# Reading a minibinder interface with an HPt domain

The binder covers a mostly helical surface of an HPt domain-containing protein from Flavobacteriaceae, where hydrophobic side chains lie among polar and charged ones.

Target sequence: MDVVPNLDYICQLSQGDKSFIHEILQVIKKELPLEIWTYNLHLAEEDFVMAAEDVHKLKHKISILGMEKGYHLAVDHEENLIKGNVSLKLDFDEILELMLCFIEKT

Starting 68-residue minibinder: SMLEKILKYGVSAYTEAKKNGSSDDDIEKMLRAFVRLFALYSPDGDLSDDKLYDKYSKKIKAIAKAQQ

Backbone model:
Amino acid sequence: MDVVPNLDYICQLSQGDKSFIHEILQVIKKELPLEIWTYNLHLAEEDFVMAAEDVHKLKHKISILGMEKGYHLAVDHEENLIKGNVSLKLDFDEILELMLCFIEKT
Amino acid sequence: SMLEKILKYGVSAYTEAKKNGSSDDDIEKMLRAFVRLFALYSPDGDLSDDKLYDKYSKKIKAIAKAQQ
């Protein structure tokens, strides 16, 4: 639950308002691929300050999709990137992959 | 607008939690959830998570107080 994407978080906050939930999902569907691409570009350029800013944006989408453990990992990854530390990159990439798979089905 | 809906739902949840006597910790956890939604639609991207919480929780609480 905390690692797998789901709509429980949005449903609880919106009292089940389906049009509200749909709008949030459309924003995530639109924005997520470009944000992931931008993040990977900044990492390839070793622009760790900009990569951390990308993670900052991505972590809010991680939280909105109910991935609470993934959110905490993203917070740590953001802090590590500011220090030039990429030790959490592979774990974070798995979170992003799960998000992409989820929004394609939704 | 979506910001207005997020604010509406946050005020409703806060008011209900206060009415039901929810603990301060439970209220904070609930308010932080709405703040994450504000971050999706808000241009306050440079604010830390705690500063976003301070800003938007105050807004929710003020509106709730004005309504009752």

Binder helix 1 lies against target Phe20 and the loop residues Gln15 and Asp17. Helix 2 covers target Leu13, Ile24, Val27 and Ile64, while helix 3 reaches target Lys59.

Structures and binding outcomes alike are computer predictions, not measurements. Each variant applies its mutations to the running best binder, initially the starting design.

## p.Ile6Tyr + p.Phe34Met + p.Arg36Lys + p.Leu40His

Problem: What follows from changing these four interface residues?

Solution: The variant scores far below the start. With no reliable pose, its contacts are unknown. Binder Leu40 originally lies against target Ile24, Val27, Lys61 and Ile64, a largely nonpolar site that may suit histidine poorly.

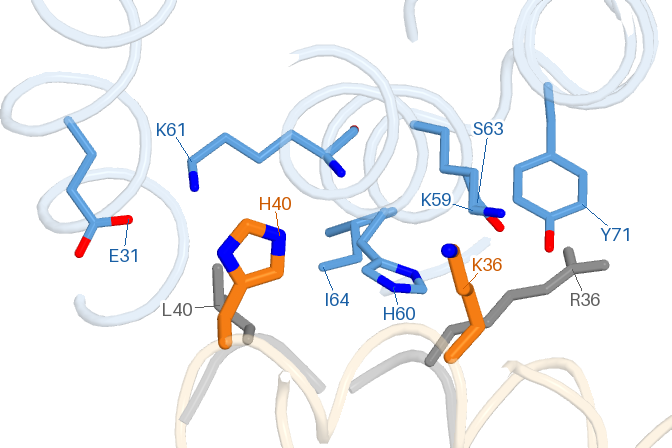
p.Arg36Lys and p.Leu40His overlaid on the earlier pose near target His60, Lys61 and Ile64, with old side chains gray, new ones orange and target residues blue. The close-ups each come from a single predicted structure, whose polar contacts are dashed; the text follows the consensus of the predictions, so the two can differ.

## p.Ser12Thr + p.Arg36Ala

Problem: How do an added methyl at 12 and a shortened side chain at 36 fare?

Solution: Predicted affinity rises sharply, making this the running best. Binder Ala36 trades arginine's contacts with target Ser63 and Tyr71 for packing against His60 and Ile64, while binder Thr12 loses the hydrogen bond to target Gln15. A small residue at 36 may let helix 2 settle better, though neither mutation is tested alone.

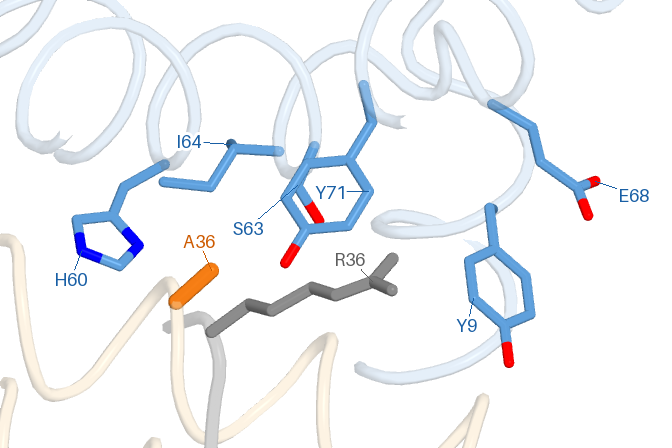
p.Arg36Ala near target His60, Ser63 and Ile64.

## p.Ala36Gln + p.Gly45Ser

Problem: What do two polar replacements do?

Solution: The variant scores below the running best. Binder Gln36 hydrogen-bonds to target His60, and the backbone of binder loop residue Ser45 to target His56. These bonds may not repay the lost packing between position 36 and target Ile64.

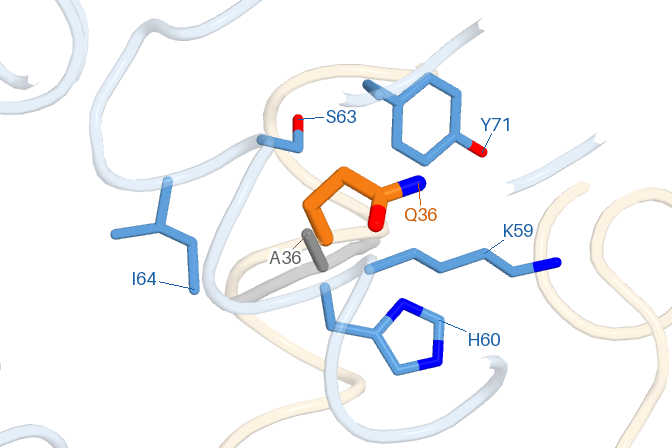
p.Ala36Gln near target His60 and Ser63.

## p.Lys5Arg + p.Met30Arg + p.Ala36Val + p.Leu52Phe

Problem: How do four larger side chains compare?

Solution: Predicted affinity falls steeply. Binder Arg5 and Val36 keep their predecessors' partners, and positions 30 and 52 are marginal, so local contacts explain little. Elsewhere, binder Leu40 loses target Ile64, and binder Asp49 its salt bridge to target Lys59.

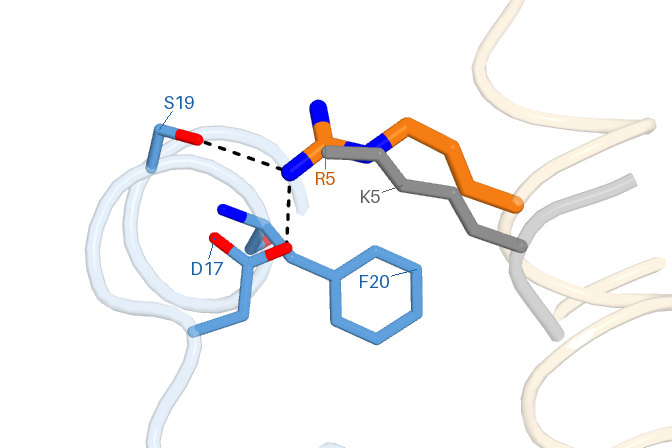
p.Lys5Arg near target Asp17, Ser19 and Phe20.

## p.Thr12Asp + p.Ala36Pro

Problem: What happens with a carboxylate in helix 1 and proline in helix 2?

Solution: The variant is predicted to bind better and becomes the running best. Binder Asp12 hydrogen-bonds to target Gln15, which threonine only grazes. Binder Pro36 keeps target His60 and Ile64 and adds Ser63. Proline often strains helices, but its compact ring appears to fit here; either mutation could supply the gain.

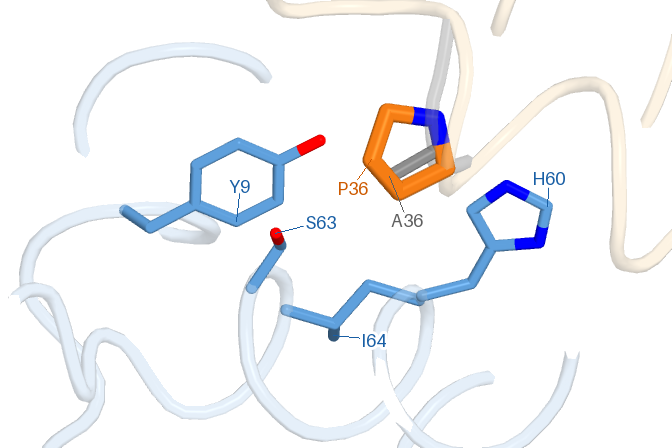
p.Ala36Pro near target His60, Ser63 and Ile64.

## p.Met2Leu + p.Phe34Tyr + p.Val35Ala + p.Asp49Leu

Problem: How do these mutations across all three helices fare?

Solution: The variant scores far below the running best. Binder Leu2 retains methionine's partners, and Tyr34 adds a hydrogen bond to the backbone of target Leu13. Binder Leu49, however, cannot make aspartate's hydrogen bonds to target His56 and His60, a plausible cost.

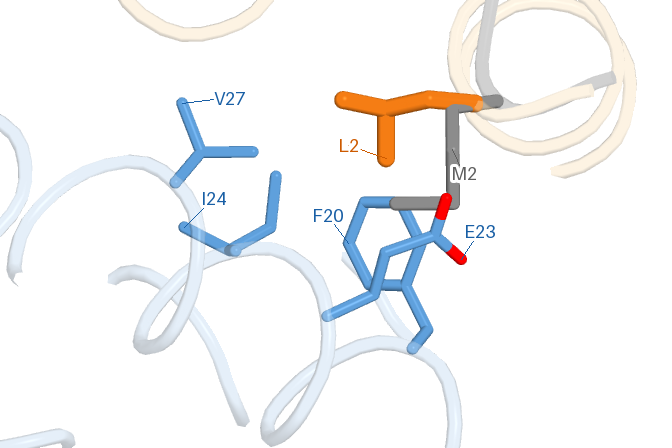
p.Met2Leu near target Phe20, Glu23 and Ile24.

## p.Asp12Ser + p.Pro36Ser

Problem: What does serine do at both positions?

Solution: Predicted affinity falls. Binder Ser12 still bonds to target Gln15, and binder Ser36 hydrogen-bonds to target His60 and Ser63. Stripping water from that hydroxyl may offset the new bonds, and binder Asp49 also loses its bond to target His56.

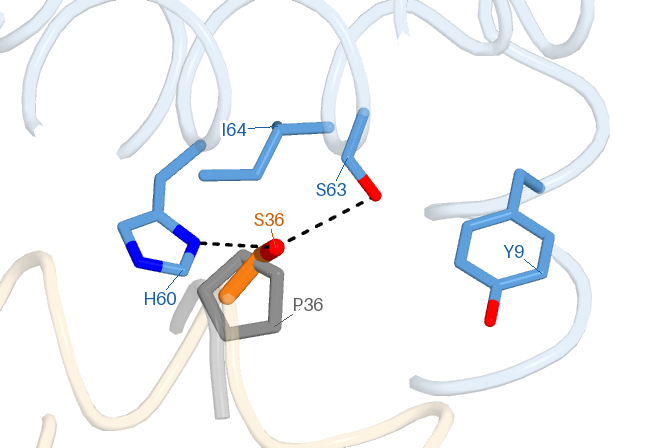
p.Pro36Ser near target His60 and Ser63.

## p.Phe34Trp + p.Asp49Phe

Problem: What is the effect of more aromatic bulk?

Solution: The variant is predicted to bind far worse. Binder Trp34 rests on target Leu13 as phenylalanine does, but binder Phe49 only brushes target His56, His60 and Tyr71. The lost hydrogen bonds again suggest that the histidines prefer a polar partner.

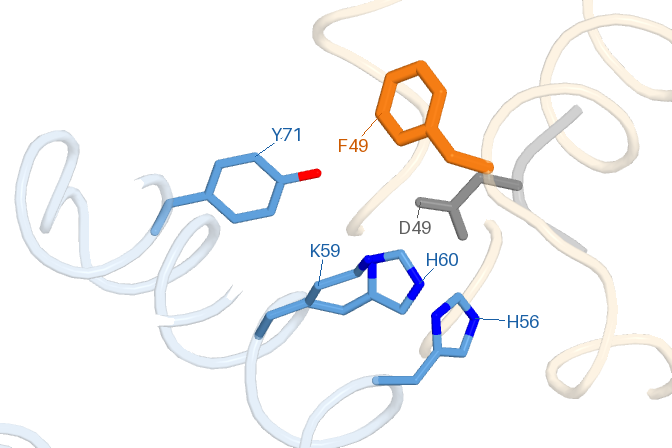
p.Asp49Phe near target His56, His60 and Tyr71.

## p.Ala33Asn + p.Leu37Met

Problem: How do an amide and a flexible hydrophobic chain affect helix 2?

Solution: Predicted affinity is about unchanged, and the running best stays. Binder Met37 adds target Phe20 and Ile24 to leucine's partners, while binder Asn33 loses target Leu13 and binder Lys5 its salt bridge to target Asp17. Gains and losses may cancel.

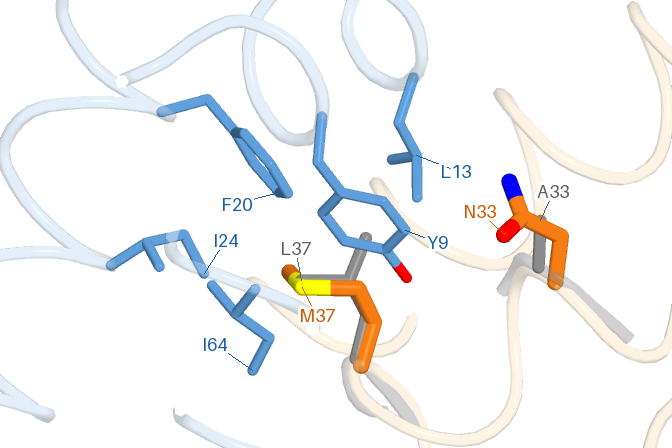
p.Leu37Met and p.Ala33Asn near target Leu13, Phe20 and Ile24.

## p.Met2Leu + p.Tyr9Phe + p.Asp12Ser + p.Ala39Arg

Problem: What follows from three helix 1 mutations plus arginine at 39?

Solution: Predicted affinity falls sharply. Binder Phe9 lacks the hydroxyl to bond with target Asp17, binder Ser12 loses target Gln15, and binder Leu2 shifts to target Val27. Binder Arg39 still meets target His60. Helix 1 seems to slip, with no single mutation clearly responsible.

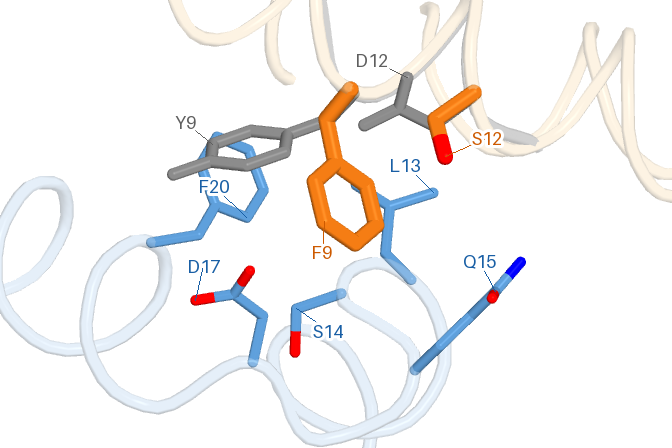
p.Tyr9Phe and p.Asp12Ser near target Gln15, Asp17 and Phe20, with the old binder overlaid on the new pose.

## p.Met2Leu + p.Pro36Leu

Problem: How does leucine serve at these two sites?

Solution: The variant scores far below the running best. Binder Leu2 loses target Ile24, and binder Leu36 keeps target His60 but loses Ser63 and Ile64. Leucine may be too bulky for proline's niche.

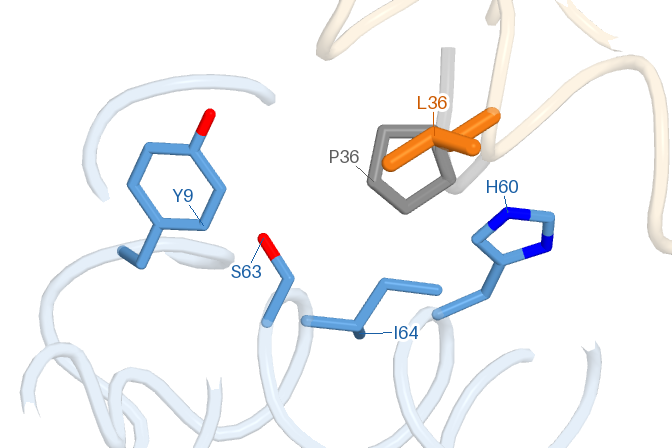
p.Pro36Leu near target His60, Ser63 and Ile64.

## p.Ile6Val + p.Leu40Asn

Problem: What happens with a smaller residue at 6 and an amide at 40?

Solution: The variant is predicted to bind much worse. Binder Val6 only skims target Phe20, while binder Asn40 leaves target Ile24 and Val27 to hydrogen-bond with Lys61 and touch Ile64. Losing leucine's hydrophobic cover is a likely cost.

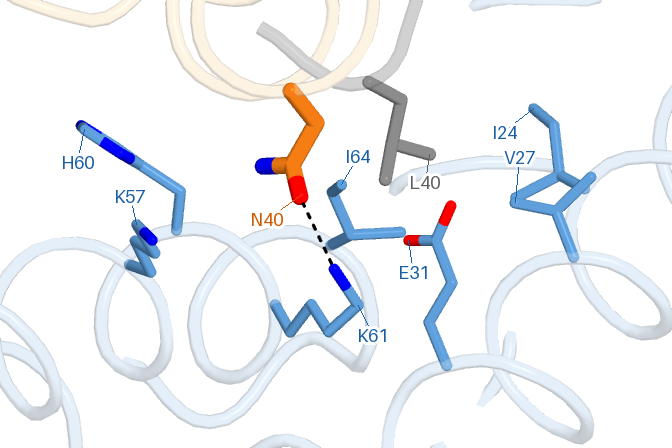
p.Leu40Asn near target Ile24, Val27 and Lys61.

## p.Met2His + p.Tyr9Lys

Problem: How do histidine and lysine fare near target Glu23 and Asp17?

Solution: Predicted affinity falls a long way. Binder His2 hydrogen-bonds to target Glu23, and binder Lys9 to the backbone of target Ser14 instead of Asp17. Both abandon target Phe20, suggesting that these polar bonds cannot replace packing around its ring.

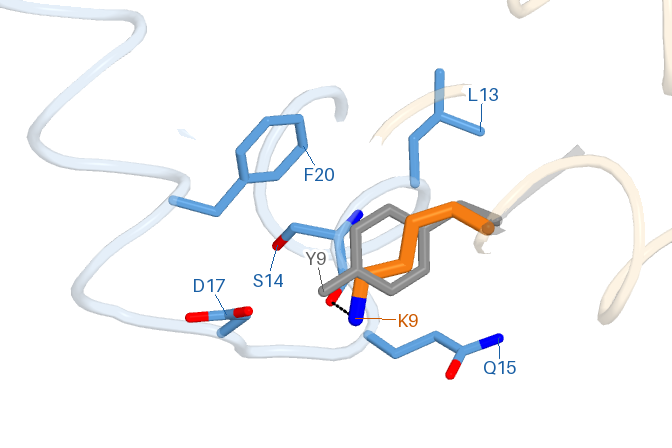
p.Tyr9Lys near target Ser14, Asp17 and Phe20.

## p.Ile6Val + p.Ala33Gln + p.Tyr41Val + p.Lys59Leu

Problem: What do three aliphatic replacements and a glutamine do together?

Solution: The variant scores above the running best and replaces it. Binder Val6 keeps target Phe20, and binder Gln33 keeps the backbone hydrogen bond to target Tyr9 but loses Leu13. Binder Val41 largely gives up target Ile24 and Val27, and binder Leu59 makes no lasting contact. These contacts do not explain the gain, although new packing elsewhere, including binder Pro36 against target Tyr9, may contribute.

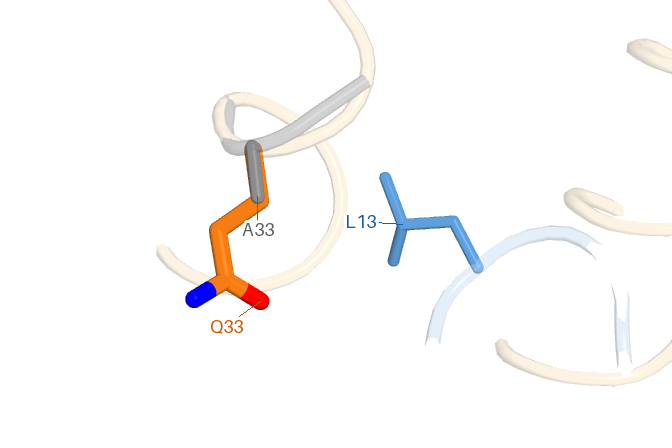
p.Ala33Gln near target Leu13.

## p.Met2Asn + p.Gln33Leu + p.Phe34Tyr + p.Pro36Ile

Problem: How does an amide at 2 combine with three helix 2 mutations?

Solution: The variant is predicted to bind far worse. Binder Leu33 gains hydrophobic contacts but loses the backbone bond to target Tyr9, while binder Tyr34 bonds to target Leu13. Binder Asn2 loses target Val27, and binder Ile36 loses target Tyr9 and Ser63, perhaps because a branched chain fits less well than proline.

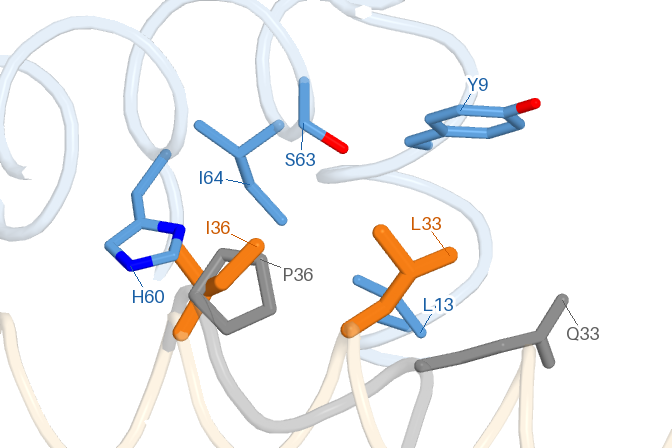
p.Pro36Ile and p.Gln33Leu near target Tyr9, Leu13 and Ile64.

## p.Tyr9Ile + p.Pro36Thr

Problem: What happens when two rings give way to β-branched side chains?

Solution: Predicted affinity falls steeply. Binder Ile9 retains only target Phe20, losing the stretch from Leu13 to Asp17. Binder Thr36 hydrogen-bonds to target Tyr9 but loses Ile64. Either loss could matter.

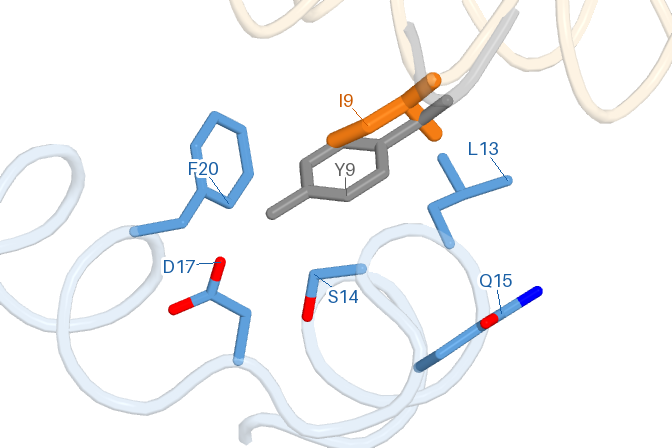
p.Tyr9Ile near target Gln15, Asp17 and Phe20.

## What this target wants

The overall best carries p.Ile6Val + p.Ser12Asp + p.Ala33Gln + p.Arg36Pro + p.Tyr41Val + p.Lys59Leu and is predicted to bind far better than the start.

Its sequence: SMLEKVLKYGVDAYTEAKKNGSSDDDIEKMLRQFVPLFALVSPDGDLSDDKLYDKYSKLIKAIAKAQQ

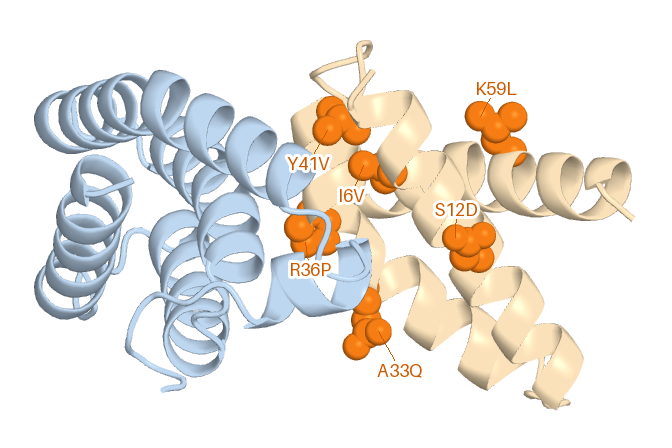
The final complex, with the target pale blue, the binder pale orange and side chains that differ from the start as orange spheres.

Every variant combines mutations, so preferences at single positions are inferences. On binder helix 1, the predictions favor Met2, an aliphatic residue at 6 and Tyr9 around target Phe20. Binder Lys5 and Tyr9 pair with target Asp17, and binder Asp12 with target Gln15.

On binder helix 2, they favor compact proline or alanine at 36 against target His60 and Ile64, with hydrophobic chains at 37 and 40 covering target Leu13, Ile24 and Val27. On helix 3, they favor binder Asp49 hydrogen-bonding to target His56 and His60.

They argue against bulky, branched or polar residues at binder position 36, polar residues at 2 or 40, hydrophobic residues at 49, and replacing binder Tyr9. Trading nonpolar packing for an extra hydrogen bond repeatedly accompanies worse predicted binding.